Minibinder mutations against a Pseudoalteromonas PBP domain-containing protein

The target is a PBP domain-containing protein from Pseudoalteromonas, and the sequence used here may be one domain of it. Its binding site is made of helices and loops, with several arginines and lysines set among nonpolar side chains.

Target sequence: MKTQLTIILIKLLLLISLRAEASAEQEIVIVVNKNNPIEKVTHRQLIDMYMGKYLAFPNGHMAITLDYRKEHPLRSVFFKALTGRSISQINAYWSRVKFSGKASPPQAYPSTEAIIDKVITTPSAIAYLPASAVTDELKVVYRFVQ

Starting sequence of the 72-residue minibinder: DEELFVDWDEFKAAALEFFGDVLAIYLDDLEEIFRENRGLTVDDLFRELRRNGFFFFGDFFRRFVRRRLRRR

The two are predicted to dock like this:
Amino acid sequence: MKTQLTIILIKLLLLISLRAEASAEQEIVIVVNKNNPIEKVTHRQLIDMYMGKYLAFPNGHMAITLDYRKEHPLRSVFFKALTGRSISQINAYWSRVKFSGKASPPQAYPSTEAIIDKVITTPSAIAYLPASAVTDELKVVYRFVQ
Amino acid sequence: DEELFVDWDEFKAAALEFFGDVLAIYLDDLEEIFRENRGLTVDDLFRELRRNGFFFFGDFFRRFVRRRLRRR
């Protein structure tokens, strides 16, 4: 009886640990260059930057939004978390905004490493990436609440 | 060409048709422009949109709005 209860508790603890680790690896954070003076952005400010309404940080300085390639799986996760919309809706929106002649979609990159390299070299860049990819050369300015 | 006036219901319909339902993210903000400004012409509206940070409403959408208003 005591041995069976111990095994069940160990299995439960392992299951909890696996969920916690998986959740941390899937967590998306918003980063800027370490030397960017902005310390945090709001959810609304992030929407405005990534949907093309206002391509600037809260201090008024220009923002360069970075994105993953159209087919990258993080892109769907990010835009669903940010806007509640499917990636198909986001792609259609940007097609129409671009057609209107006034805005360009965020610059697309093939990988998290390419995005990190751009953020490190570009003080005005803002990007999203997995929390597990954050280094000391990046500054986290937003975390999605889970 | 002629001076065309636009109300909120007309603009909302045009914007949703042109941009799709993702625009719903901004509908409350856009409606507030119309609450604070009465009697907007199309030119006045696009000036107010830019003043309120809606830079992505470009000339193709402006012409789309004008065309839609002329059809009514």

At the start, Phe18 and Phe19 in the binder's first helix lie against the target between Arg96 and Ser100. The second helix contributes Val22, Ile25, Tyr26 and Asp29. The loop after the third helix places Phe54 and Phe56 against target Lys53, and Asp59 and Phe60 in the fourth helix meet target Ser100.

All structures and outcomes here are computed predictions, with no experimental check. Each mutant is made from and compared with the parent sequence, meaning the best design up to that point. Mutations are always in the binder.

Mutant 1. The Ala24 to Gln substitution is predicted to be about neutral for affinity. Ala24, in the second helix, only grazes target Arg85, whereas the longer glutamine forms a hydrogen bond with it. That bond may gain little over the ones both side chains could make with water. The parent sequence keeps Ala24.

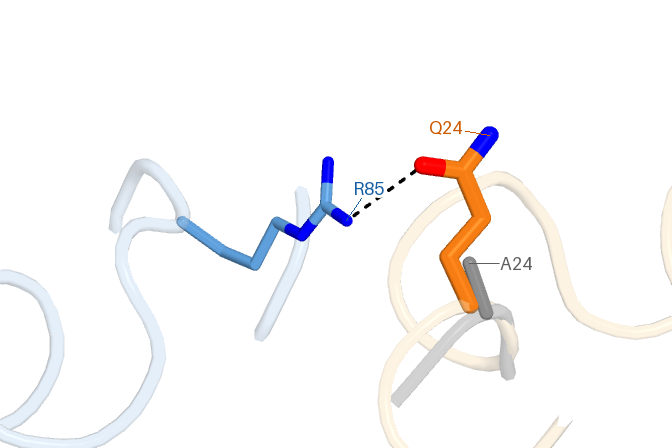
Ala24 to Gln beside target Arg85, with the old side chain in gray, the new one in orange and the target in blue. Dashes in these pictures mark polar contacts in a single prediction; the description keeps to bonds found in a majority of the models.

Mutant 2. With Phe19 to Gln and Phe60 to Leu introduced, predicted affinity falls. In the parent sequence, Phe19 rests on target Arg96 and Val97, and Phe60 on target Phe99 and Ser100. The mutant has no reliable modelled placement, so its contacts are unknown. Two aromatic rings leave the interface together, and the loss cannot be assigned to either. Neither mutation is kept.

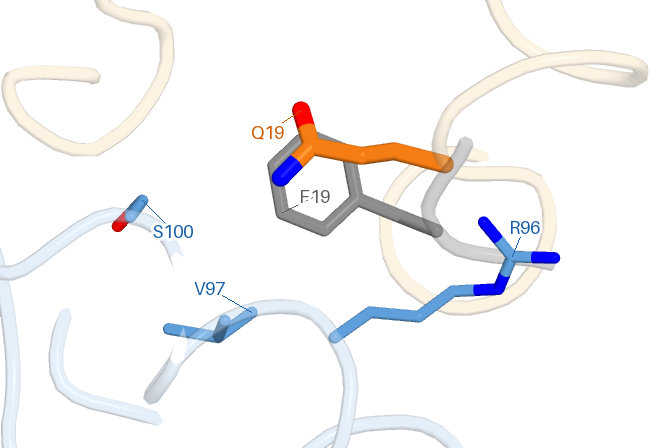
Phe19 to Gln, with target Arg96, Val97 and Ser100.

Mutant 3. The Phe56 to Ser mutant is set against the parent sequence, and its predicted binding is far inferior. Phe56 extends from the binder loop onto target Gly52, Lys53 and Val97, and has a backbone hydrogen bond with Ser100. The mutant cannot be placed on the target with confidence and is dropped. Serine is probably too small and polar to cover this patch.

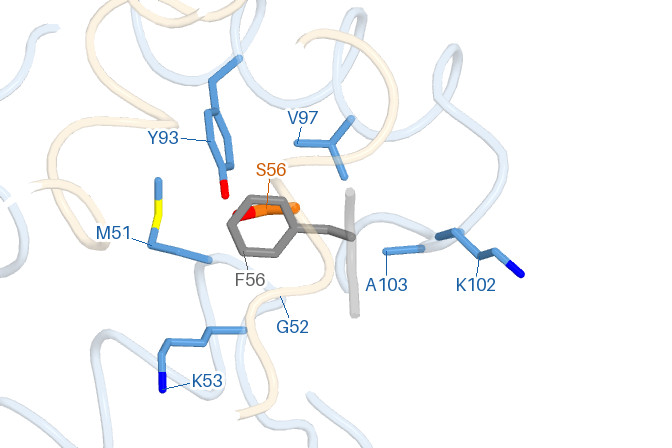
Phe56 to Ser laid onto the parent's pose, near target Gly52, Lys53, Tyr93 and Val97.

Mutant 4. The Tyr26 to Glu substitution greatly reduces predicted affinity. Tyr26, in the second helix, hydrogen bonds to target Asp48 and lies against Lys53. No dependable bound structure emerges with glutamate. A likely reason is that it removes the ring and brings a negative charge close to Asp48, even though much of the site is basic. Tyr26 stays.

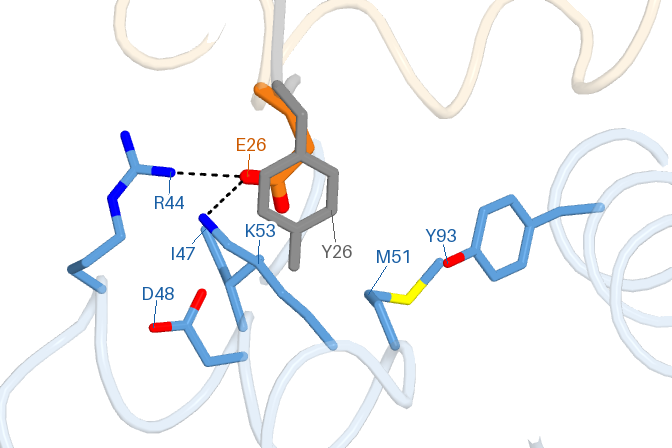
Tyr26 to Glu, with target Arg44, Asp48 and Lys53 among its neighbours.

Mutant 5. With Phe60 to Asn introduced, predicted affinity rises. Phe60 only leans on target Phe99 and Ser100. Asn60 still touches Ser100, but also hydrogen bonds to the backbone of Phe99 and pairs its own backbone with that of Ser100. Binder Gly58 gains a backbone hydrogen bond to the same serine, while binder Phe18 loses its packing against target Arg96. A small amide seems to suit the available backbone groups better than a ring does. This mutant becomes the parent sequence.

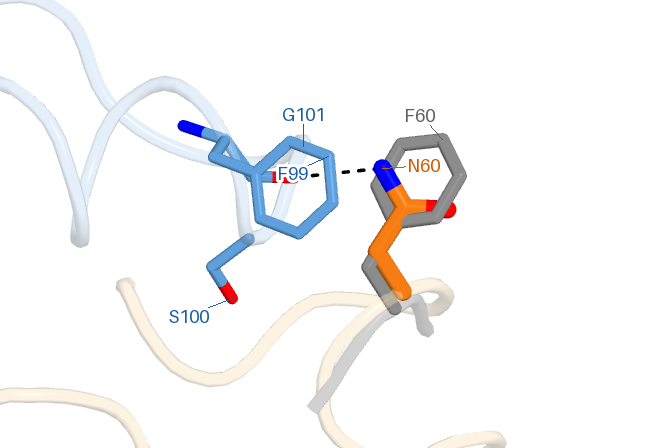
Phe60 to Asn, with target Phe99, Ser100 and Gly101.

Mutant 6. The mutant combining Phe54 to Trp and Phe56 to Tyr is compared with the parent sequence, and its predicted binding is inferior. Trp54 lies on target Lys53 just as Phe54 does. Tyr56 keeps the contacts with target Lys53, Val97 and Ser100 and adds a hydrogen bond to Tyr93, but no longer covers Gly52. The pair alone does not show which mutation is costly, and both are discarded.

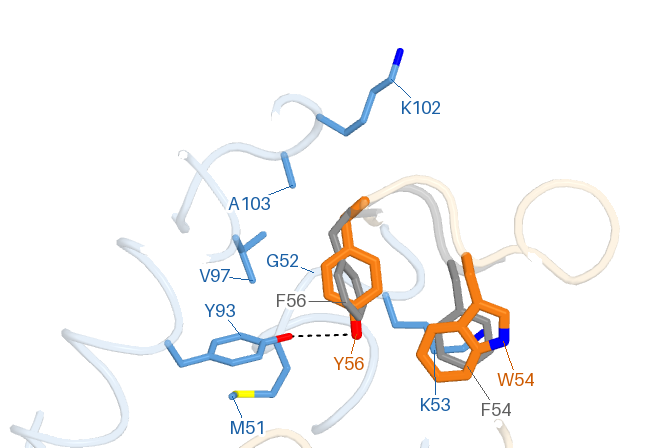
Phe54 to Trp and Phe56 to Tyr, near target Gly52, Lys53, Tyr93 and Val97.

Mutant 7. The Ile25 to Phe substitution sharply reduces predicted affinity. In the current parent sequence, Ile25 of the second helix sits against target Met51. With phenylalanine, the binder's position becomes uncertain. Both side chains are nonpolar, so the problem is presumably shape, with too little room for a rigid ring. Ile25 is retained.

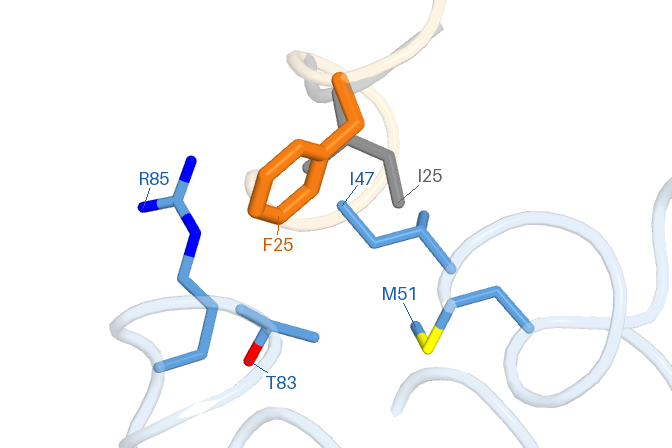
Ile25 to Phe, with target Ile47, Met51, Thr83 and Arg85.

Mutant 8. With Phe56 to Ser introduced again, now alongside Asn60, predicted affinity falls steeply. The ring that covers target Gly52, Lys53 and Val97 is gone, and once more there is no trustworthy model of the complex. The added hydrogen bonds around target Ser100 apparently cannot make up for that packing, and the mutation is rejected.

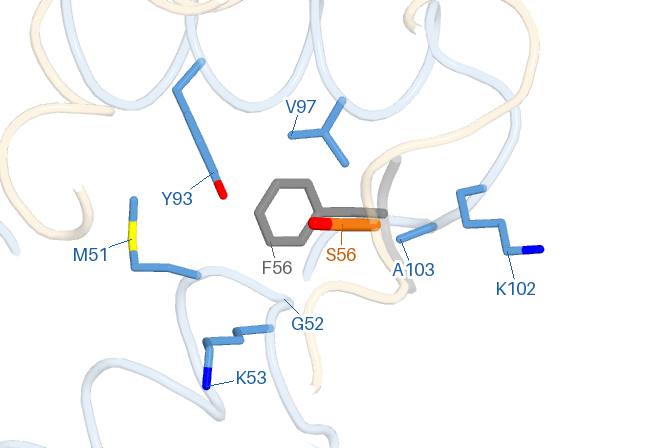
Phe56 to Ser, near target Gly52, Lys53, Val97 and Lys102.

Mutant 9. The Gly58 to Phe mutant is set against the parent sequence, and its computed binding is far weaker. Gly58 lies in the loop just before the fourth helix and makes a backbone hydrogen bond to target Ser100. The mutant's binding arrangement is unresolved. Glycine allows close approach and unusual backbone angles, either of which a large side chain could prevent. Gly58 remains.

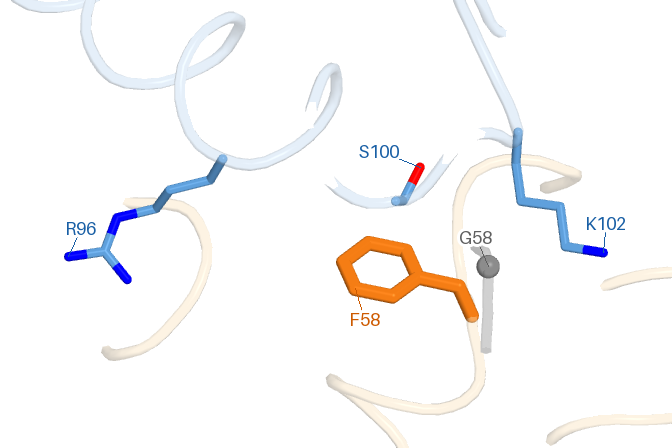
Gly58 to Phe, with target Arg96, Ser100 and Lys102.

Mutant 10. Together, the Phe19 to Tyr and Tyr26 to Leu substitutions reduce predicted affinity. Tyr19 touches target Arg96, Val97 and Ser100, as Phe19 does. Leu26 gives up target Arg44 and the hydrogen bond to Asp48, and settles on Met51 and Lys53, with a backbone hydrogen bond to the latter. Binder Ile25 gains contact with target Ile47, binder Phe54 with target Tyr54, and binder Asp29 forms a salt bridge with target Lys53. The lost Asp48 bond may outweigh these gains, but neither mutation is tested alone. Both are dropped.

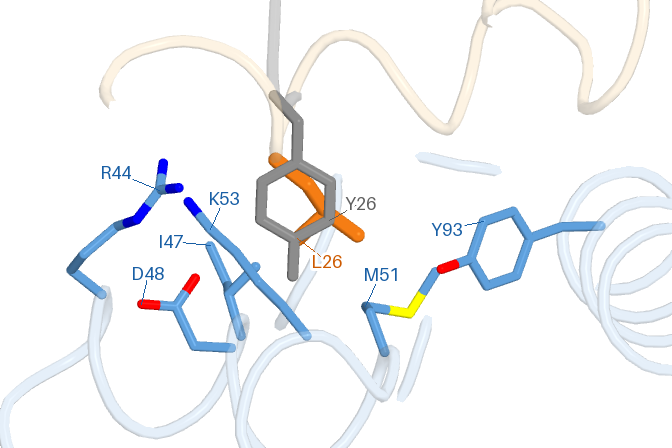
Tyr26 to Leu, near target Arg44, Asp48, Met51 and Lys53.

Mutant 11. With Asp29 to Asn and Gly58 to Arg introduced, predicted affinity drops greatly. Neutral asparagine cannot keep the salt bridge from Asp29 to target Arg44, and arginine adds bulk and positive charge where Gly58 bonds to target Ser100. Either could be responsible, and the modelled complex is too uncertain to show new contacts. The parent sequence is unchanged.

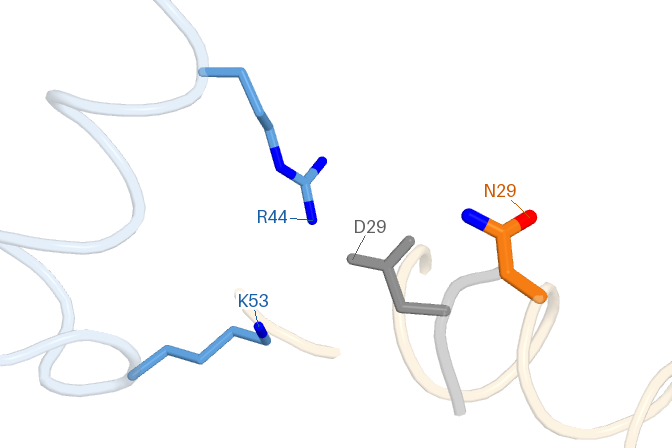
Asp29 to Asn laid onto the parent's pose, with target Arg44 and Lys53.

Mutant 12. The single Phe56 to Tyr mutant is compared with the parent sequence, and its predicted binding is inferior. Tyr56 keeps the contacts with target Gly52, Lys53, Val97 and Ser100 and adds a hydrogen bond to Tyr93, but binder Gly58 loses its bond to target Ser100. Fitting in the hydroxyl may shift the loop, and this mutation could be enough to account for mutant 6. It is not kept.

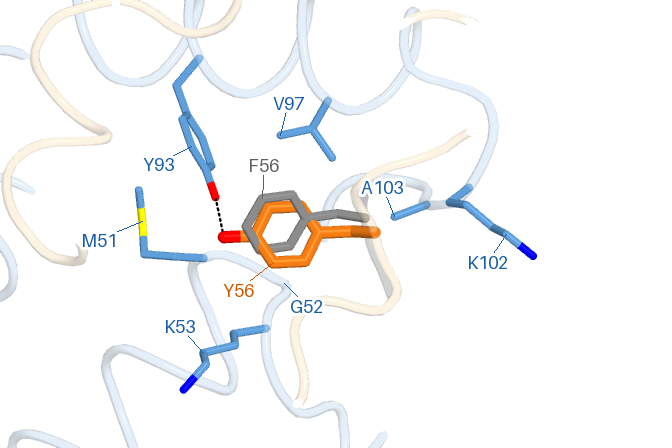
Phe56 to Tyr, near target Gly52, Lys53, Tyr93 and Val97.

Mutant 13. The Ala24 to Leu substitution reduces predicted affinity. Leucine, like alanine, hardly reaches target Arg85, and binder Val22 loses its packing against that arginine. Since glutamine is tolerated here, size alone is an unlikely cause. Leucine may instead disturb the local fit while leaving its nonpolar surface unused. Ala24 stays.

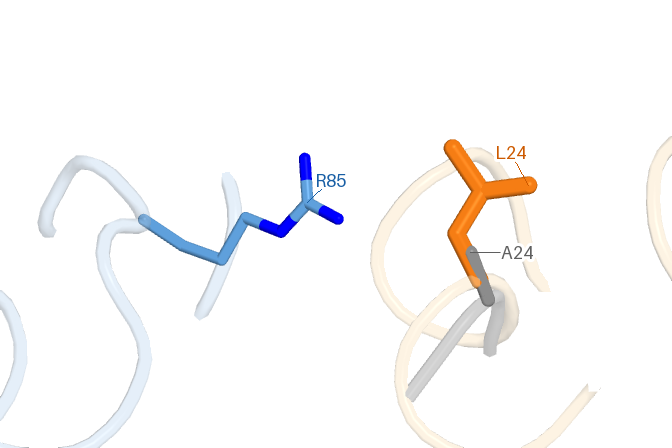
Ala24 to Leu, beside target Arg85.

Mutant 14. With Phe54 to Val introduced, predicted affinity falls sharply. Phe54 lies against target Lys53, and with valine the binder finds no convincing position. A flat ring can cover the hydrocarbon part of a lysine, whereas short, branched valine probably cannot, and it may also reshape the loop. The mutation is discarded.

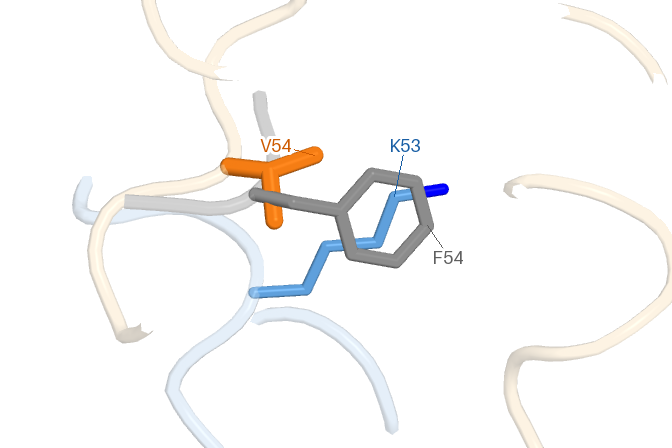
Phe54 to Val, beside target Lys53.

Mutant 15. The Phe55 to Tyr mutant is set against the parent sequence, and its predicted binding is essentially indistinguishable. Either ring at this loop position only brushes target Lys53 and Lys102, so the added hydroxyl seems to have little to act on. The parent sequence keeps Phe55.

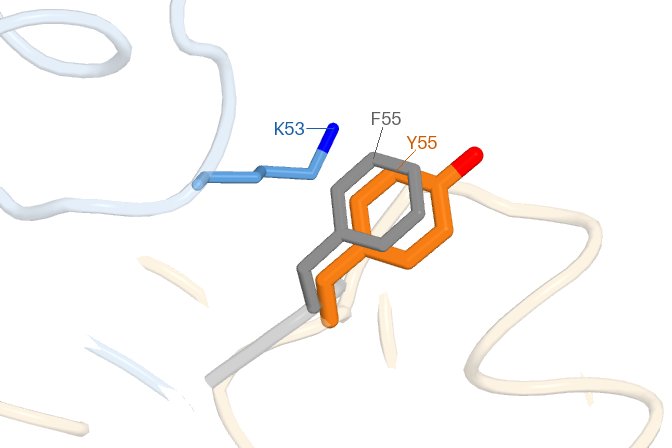
Phe55 to Tyr, beside target Lys53.

Mutant 16. The Phe55 to Trp substitution is roughly neutral for predicted affinity. The larger ring makes the same glancing contact with target Lys53 and Lys102, which suggests that extra aromatic surface here goes unused. Phe55 is again retained.

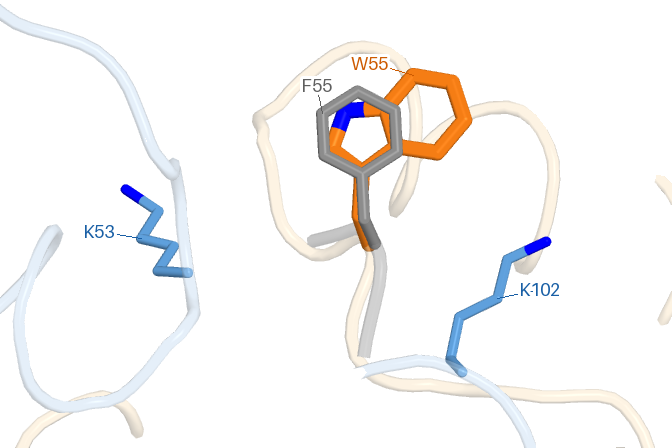
Phe55 to Trp, with target Lys53 and Lys102.

Mutant 17. With Tyr26 to Trp introduced, predicted affinity rises. Trp26 preserves the hydrogen bond to target Asp48 and the packing against Lys53, and trades contact with Arg44 for Ile47, Met51 and Tyr93. Binder Gly53 and Phe55 gain backbone hydrogen bonds to target Lys53, while binder Phe56 loses touch with target Val97. The indole probably suits this spot because its NH can donate to the aspartate while its broad face covers nonpolar neighbours. Trp26 joins Asn60 in the parent sequence.

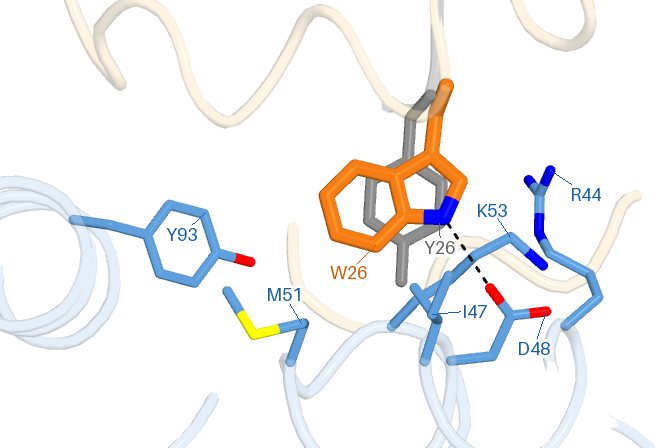
Tyr26 to Trp, near target Ile47, Asp48, Met51, Lys53 and Tyr93.

Mutant 18. The mutant combining Phe54 to Tyr and Phe56 to Met is set against the parent sequence, and its predicted binding is superior. Binder Tyr54 still lies on target Lys53 and now also pairs with its backbone. Met56 keeps the contacts with target Gly52, Lys53 and Ser100, regains Val97, and adds a backbone-to-backbone hydrogen bond with Gly52. Binder Phe55 shifts from target Tyr54 to Leu55, and binder Gly53 loses its bond to target Lys53. Flexible methionine may help the two loops align, though neither mutation can be credited separately. Both are carried forward.

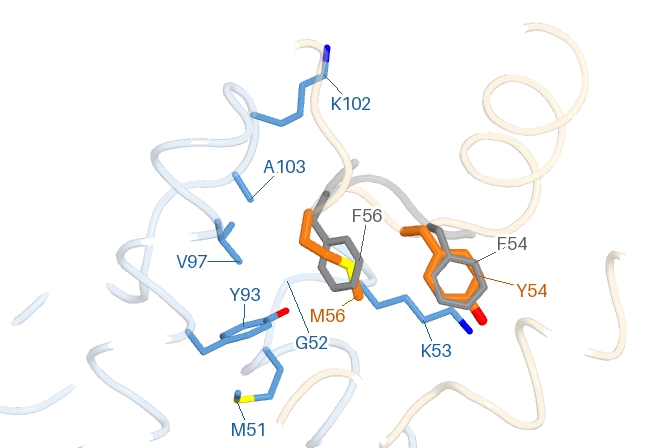
Phe54 to Tyr and Phe56 to Met, near target Gly52, Lys53 and Val97.

The best design overall is mutant 18, which carries Tyr26 to Trp, Phe54 to Tyr, Phe56 to Met and Phe60 to Asn. It is predicted to bind far better than the starting design, and its interface is modelled with confidence.

Final sequence: DEELFVDWDEFKAAALEFFGDVLAIWLDDLEEIFRENRGLTVDDLFRELRRNGYFMFGDNFRRFVRRRLRRR

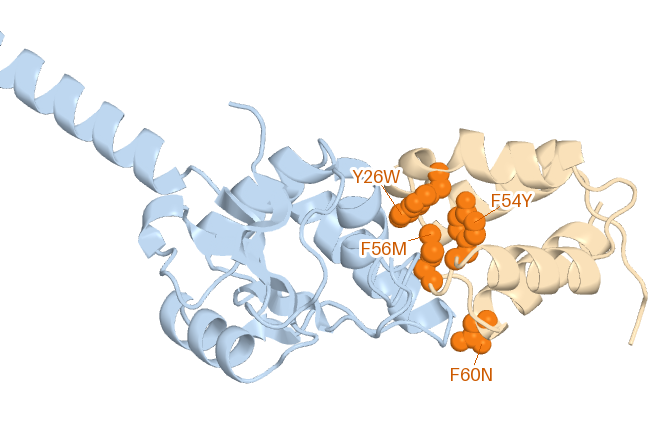
The final complex, with the target in pale blue, the binder in pale orange and the side chains that differ from the start as orange spheres.

The predictions favor a binder that combines nonpolar packing with hydrogen bonds to the target backbone at Gly52, Lys53, Phe99 and Ser100. Binder position 26 does best with a large aromatic donor, tryptophan, that reaches target Asp48 and Met51. In the binder loop, they favor an aromatic ring at 54 over target Lys53, a sizeable nonpolar side chain at 56, and glycine at 58, with Tyr54 and Met56 the best pair tried. At 60, asparagine is preferred to phenylalanine. Binder Phe18, Phe19, Val22 and Ile25 supply further packing, and Asp21 and Asp29 form salt bridges with target Arg85 and Arg44 respectively, although of these binder residues only Ile25 is mutated on its own.

The predictions disfavor leucine at binder position 24, phenylalanine at 25, glutamate at 26, valine at 54, serine or tyrosine at 56, and bulk at 58. Exchanging aromatic rings at 55 makes little difference. An added side-chain hydrogen bond is not enough by itself, as Gln24 and Tyr56 show. Each predicted gain instead comes with new backbone hydrogen bonds across the interface while most of the existing packing is preserved.